# Side-chain swaps in a nanobody against a DksA/TraR zinc finger protein

The target is a zinc finger DksA/TraR C4-type domain-containing protein from Bacteria candidate phyla.

Target sequence: MNTKQYQQALEDEQHIVVAELRTLGVENPENPGDWITTSSGVNEADENVVADRTEDWAARRATLALLETRYKNIIRALNKIEAGTYGTCEICNNAIETARLDANPAARTCKTHLEAEGELEN

Starting nanobody, numbered sequentially along the chain: QVQLVESGGGLAQAGGSLRLSCAASGRTSSLNVMAWFRQPPGKEREFVAAGRRRSGGTYYADSVKGRFTISRDNAKNTVYLQMNSLKPEDTAVYYCAAAMFAHDFSPSSFQYWGQGTQVTVSS

A model of the two together, with the target as the first chain:
Amino acid sequence: MNTKQYQQALEDEQHIVVAELRTLGVENPENPGDWITTSSGVNEADENVVADRTEDWAARRATLALLETRYKNIIRALNKIEAGTYGTCEICNNAIETARLDANPAARTCKTHLEAEGELEN
Amino acid sequence: QVQLVESGGGLAQAGGSLRLSCAASGRTSSLNVMAWFRQPPGKEREFVAAGRRRSGGTYYADSVKGRFTISRDNAKNTVYLQMNSLKPEDTAVYYCAAAMFAHDFSPSSFQYWGQGTQVTVSS
Repeated sequence: MNTKQYQQALEDEQHIVVAELRTLGVENPENPGDWITTSSGVNEADENVVADRTEDWAARRATLALLETRYKNIIRALNKIEAGTYGTCEICNNAIETARLDANPAARTCKTHLEAEGELEN
Repeated sequence: QVQLVESGGGLAQAGGSLRLSCAASGRTSSLNVMAWFRQPPGKEREFVAAGRRRSGGTYYADSVKGRFTISRDNAKNTVYLQMNSLKPEDTAVYYCAAAMFAHDFSPSSFQYWGQGTQVTVSS
């Protein structure tokens, strides 16, 4: 498999993910690649202000979780390219579809196992 | 926080050409993949073409490969679809879509959508 185009796409995605993670939170110093959403200085007792900040905080946390997962999968995929094992489904060991890798070069599973991908451990 | 506006649709004859544009505005720095989808009359929305903003990768549905070309102007945050050798079956509403990351080239992978532009190809 020619992996040069996928390596370039992964490096570009890594750049985007890191930029977004820095705008949403601070990297956890005890676990690199694991970001913590920052609070916007919420010390208000007003329930309307607290509710608004809580909603914003939850949205940031959800986005952060998705970005952290993507970041780890990008690094994993780059390591697979270096090791010569890129493009194999982690569940069934079949080749991952080219169309799937074109859309998501950090894919860990083939299309058949798409829903199981989120259950894979780091 | 991202708005997509399509333009350039209209009426064309079979064998003719049209060029669609999609201008992105708002927080566009996080957009990685921009794509064109289309919804033919009475059918589901289907993938047409996609492009990556940074690496330059382009991808096409088999039905348009060789006839349609996706391109982009990153300075204007605009993606284009050049449609040549048009056929009546290309008649559809064409949608611009964008995502930071896609899982595949299905509509569910894309977070932002334009309102659509009608393309009608007469025989």

All structures here, and all judgments of whether a swap strengthens, weakens or preserves binding, are computed rather than measured.

Round 1. When F105L is modeled in the starting design, the complex is greatly destabilized. The binder's F105, in CDR3, rests against target D102 and A103, whereas the leucine variant finds no reliable pose. Both side chains are hydrophobic, so the broad, flat ring is probably what matters here. The starting design remains the current lead.

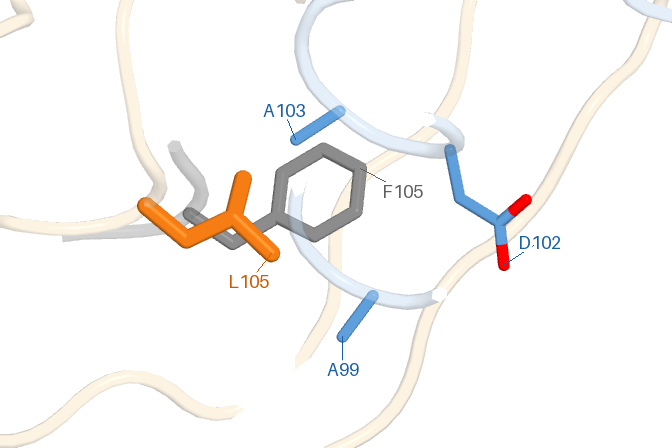
F105L near target A99, D102 and A103, with the old side chain in gray, the new one in orange and target residues in blue. These views use one predicted model apiece and draw its polar contacts as dashes; the discussion ignores those that don't recur across predictions.

Round 2. H103T gives about the same predicted affinity as the current lead. The binder's H103, in CDR3, hydrogen-bonds to the backbone of target R100, while threonine only grazes target R100, A103 and N104. Binder R27 also loses its hydrogen bond to target T23. Neither bond appears essential, and the swap is not kept.

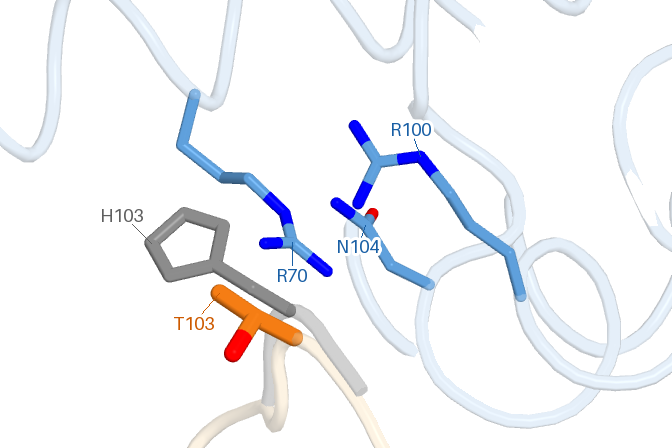
H103T beside target R70, R100 and N104.

Round 3. For R54A+G57A+H103V, predicted affinity declines steeply. In CDR2, binder R54 lies along target D12, H15 and I16, but alanine reaches only D12. Position 57 makes no lasting contact either way. Valine at 103 loses the hydrogen bond to target R100, and binder F101 loses contact with target E13. Since threonine is tolerated at 103 with similarly faint contacts, the CDR2 swaps are suspects, though none is tested alone. All three are dropped.

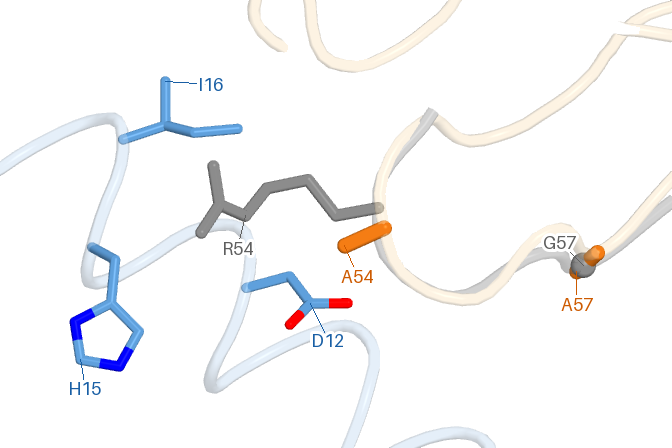
R54A+G57A with target D12, H15 and I16.

Round 4. Applied to the current lead, F101Y is predicted to disfavor binding. The binder's F101, in CDR3, sits against target E13, V17 and R70. Tyrosine hydrogen-bonds to E13 and touches target V17, L66, L67 and R70, but the nanobody adopts a different pose. The added hydroxyl may not fit the original arrangement, so its new contacts could come at the expense of the overall fit. F101 stays.

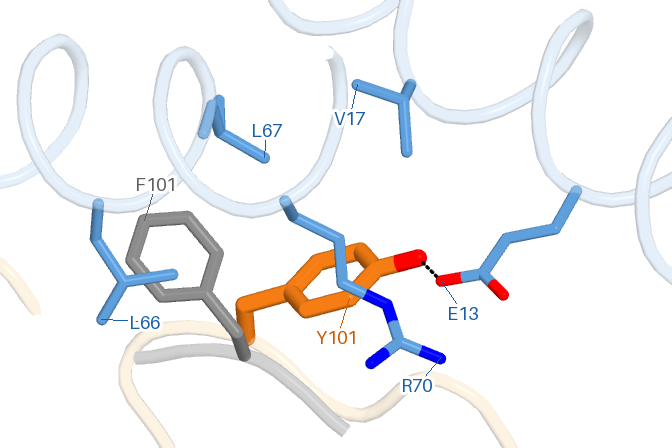
F101Y among target E13, V17, L66, L67 and R70, with the old binder laid onto the new pose.

Round 5. Where H103E is made, predicted affinity climbs. In place of histidine's single backbone bond, glutamate forms salt bridges with target R70 and R100 and a hydrogen bond to target N104. A negative charge suits this arginine-lined spot, and apparently outweighs both the like charge of nearby target E117 and lost contacts with target T23, P105 and L67. This variant becomes the current lead.

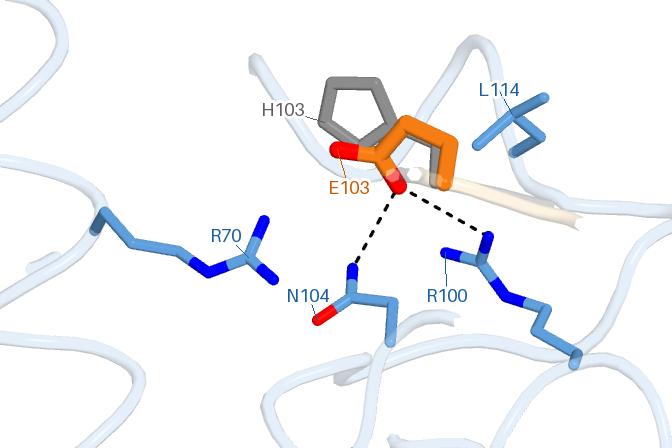
H103E with target R70, R100, N104 and L114.

Round 6. The A102P variant, built from the current lead, is predicted to be the stronger binder. Alanine and proline at this CDR3 position both merely brush target A103 and N104, so direct contact explains little. Proline restricts the backbone and may hold the loop in a useful shape. Elsewhere, binder S29 gains a hydrogen bond to target E20, and binder F101 reaches target I16. The losses include the hydrogen bond from binder N32 to target E13 and the bridge from binder E103 to target R70. A102P is carried forward.

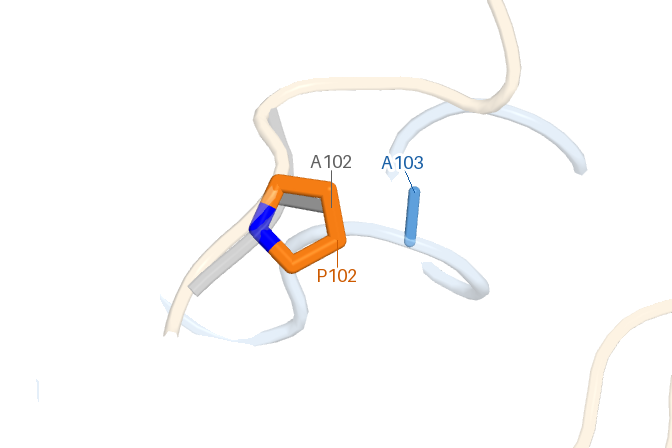
A102P next to target A103.

Round 7. When N32F is modeled, the complex is destabilized. The binder's N32, in CDR1, touches only target I16, while phenylalanine spreads over target I16, V17, E20 and L67. Although other contacts also form, binder R27 loses its salt bridge with target E20, binder M100 leaves target I16, and binder R52 leaves target A9. The ring probably crowds a surface that its neighbors already serve. N32 is retained.

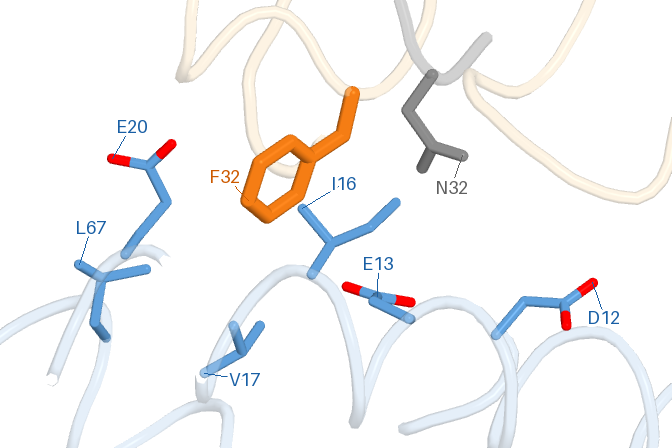
N32F near target D12, E13, I16, V17, E20 and L67.

Round 8. Y59F+F101L+D104E leaves predicted affinity roughly level. At binder position 59, in CDR2, phenylalanine leans on target D102 as tyrosine does. Leucine at 101 keeps target E13, V17 and R70 but misses I16. Glutamate at 104, in CDR3, forms a salt bridge with target K111, where aspartate only skims target A103. Hydrogen bonds to target D12 and E13 appear and one to E20 goes, so gains and losses may cancel. The current lead is unchanged.

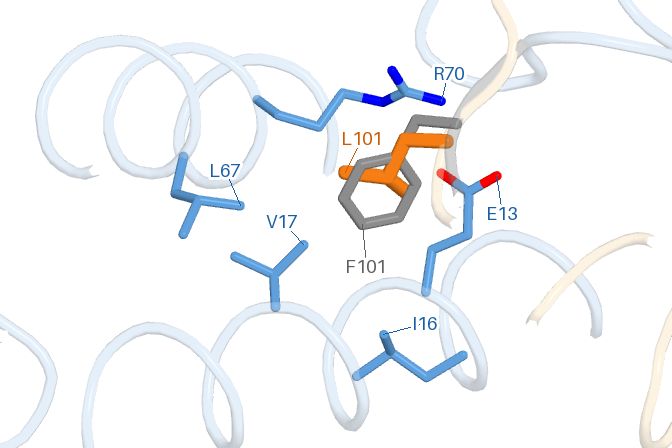
F101L with target E13, I16, V17, L67 and R70.

Round 9. For R54K+Y59A+Q111A, predicted affinity improves on the current lead. Lysine at binder position 54 still touches target D12, but gives up arginine's salt bridge to it and the contacts with target H15 and I16. Alanine at 59 still meets target D102, and position 111, in CDR3, has no lasting contact before or after. Binder S55 gains a backbone hydrogen bond with target D12. These contacts do not readily explain the gain, and no single swap can be credited. They do suggest that lost contact with H15 and I16 is not enough to explain round 3. All three swaps are kept.

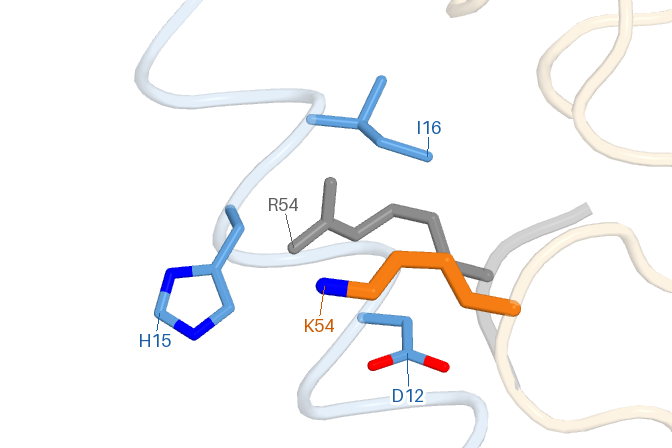
R54K beside target D12, H15 and I16.

Round 10. Applied to the current lead, P102R is predicted to disfavor binding strongly. The binder's proline lightly touches target A103 and N104, and with arginine there is no dependable pose. Both alanine and proline are compact and uncharged, so a long, positive side chain may be too bulky, or be repelled by target R70 and R100. P102 stays.

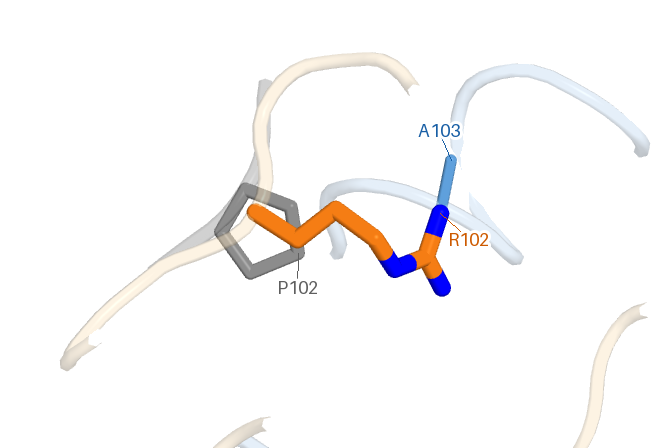
P102R next to target A103.

Round 11. Where F101Q+E103N+F105G is made, predicted affinity falls sharply, and the variant has no convincing placement. These swaps remove the binder's ring against target E13, I16, V17 and R70, the charge paired with target R100, and the ring against target D102 and A103. Given round 1, losing F105 could be enough, but the effects cannot be separated. None is kept.

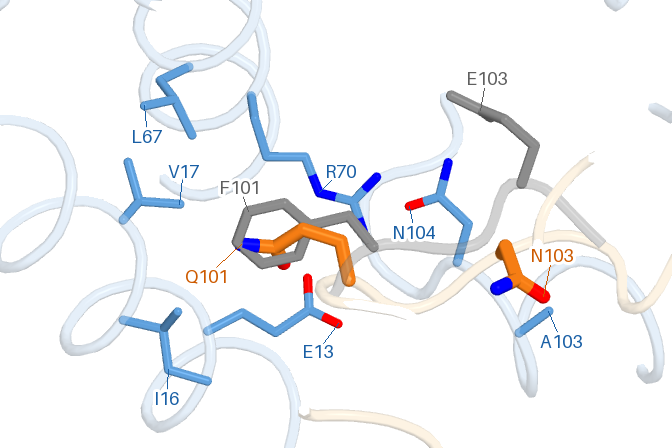
F101Q+E103N, laid onto the earlier design's pose, with target E13, I16, V17, L67, R70, A103 and N104.

Round 12. Built from the current lead, N32K+K54N+S55L is predicted to be a much weaker binder, with no trustworthy pose. In the current lead, binder N32 touches target I16, K54 touches target D12, and S55 meets target Q8 and D12. Placing a charge beside I16, removing one beside D12, or adding bulk at 55 could each be costly. The set is discarded.

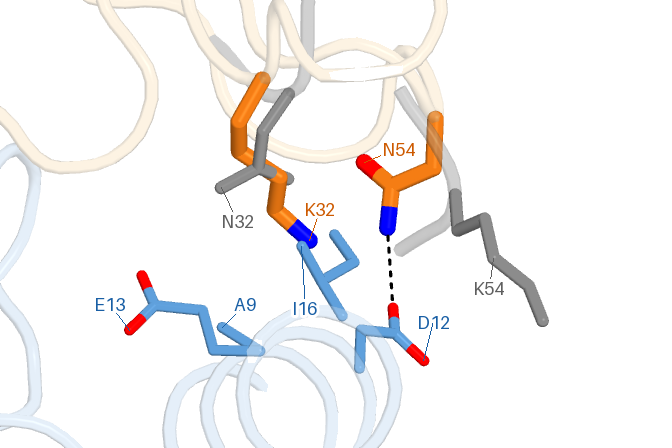
N32K+K54N near target A9, D12, E13 and I16.

Round 13. When S55A is modeled, the complex is essentially unaffected. Alanine at this CDR2 position keeps serine's contact with target Q8, though the backbone hydrogen bond with target D12 disappears. Neither that bond nor the hydroxyl seems to contribute much. The current lead keeps S55.

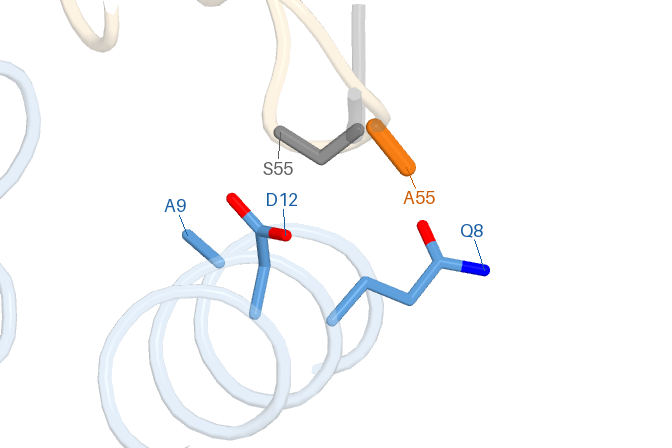
S55A with target Q8, A9 and D12.

Round 14. P102A+E103L+S109D brings a large loss of predicted affinity and no credible pose. It undoes the proline from round 6 and substitutes leucine for the glutamate that bonds to target R100 and N104. It also adds a charge at binder position 109, a CDR3 site with no lasting target contact. Reversing two earlier gains plausibly accounts for much of the loss, although S109D may contribute. The swaps are dropped.

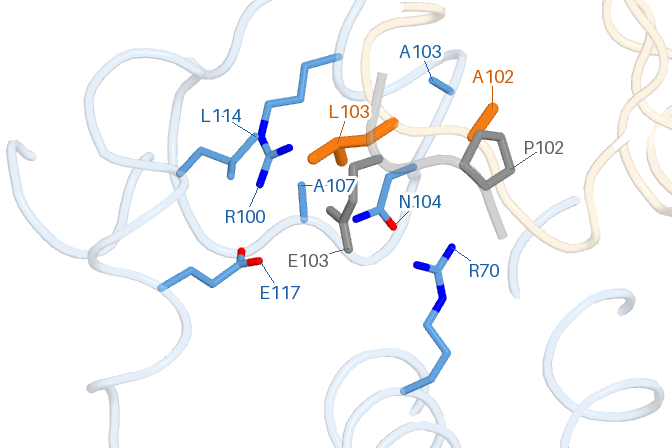
E103L+P102A, laid onto the earlier design's pose, with target R70, R100, A103, N104, A107, L114 and E117.

Round 15. For R27Q, predicted affinity declines from the current lead. The binder's R27, in CDR1, forms a salt bridge with target E20, whereas neutral glutamine makes no sustained contact. Binder S29 loses its hydrogen bond to E20 too, suggesting that the charge pair helps hold this loop against the target helix. R27 stays.

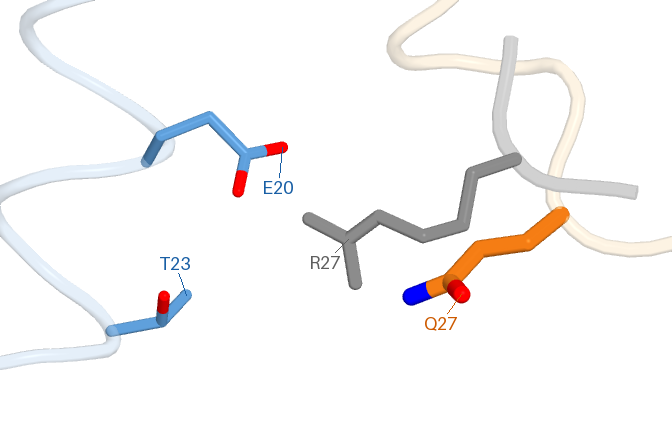
R27Q near target E20 and T23.

The best design is the one from round 9, carrying R54K+Y59A+A102P+H103E+Q111A. Its interface is modeled with confidence, and it is predicted to bind far better than the starting nanobody.

Final sequence: QVQLVESGGGLAQAGGSLRLSCAASGRTSSLNVMAWFRQPPGKEREFVAAGRRKSGGTAYADSVKGRFTISRDNAKNTVYLQMNSLKPEDTAVYYCAAAMFPEDFSPSSFAYWGQGTQVTVSS

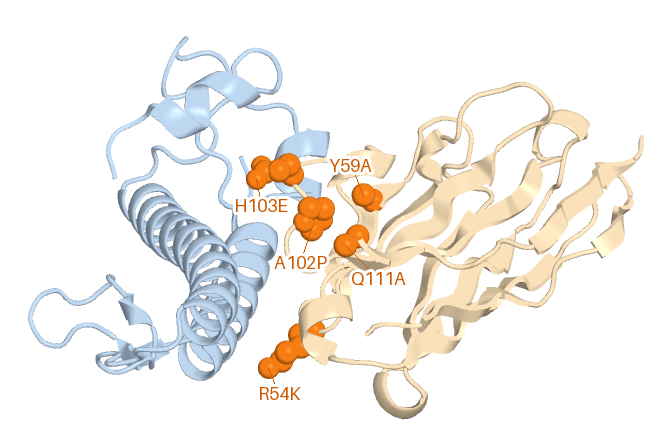
The whole final complex, with the target in pale blue, the binder in pale orange and side chains that differ from the start as orange spheres.

Against this target, the predictions favor a CDR3 that combines hydrophobic packing with a well-placed negative charge. They prefer binder F105 against target D102 and A103, glutamate at 103 facing target R100 and N104, and proline at 102. Position 101 suits a nonpolar side chain by target V17: phenylalanine is retained, and leucine is tolerated alongside other swaps. Binder M100, which covers target I16 and E20, is never varied.

The target's acidic helix is matched by positive binder residues: R27 pairs with target E20, and R52, also never varied, pairs with target E13. Alanine is accommodated at binder positions 55 and 59. The predictions argue against leucine at 105, tyrosine at 101, arginine at 102, a bulky ring at 32 and loss of the charge at 27. Extra contacts are not favored for their own sake when they shift the pose or displace existing ones.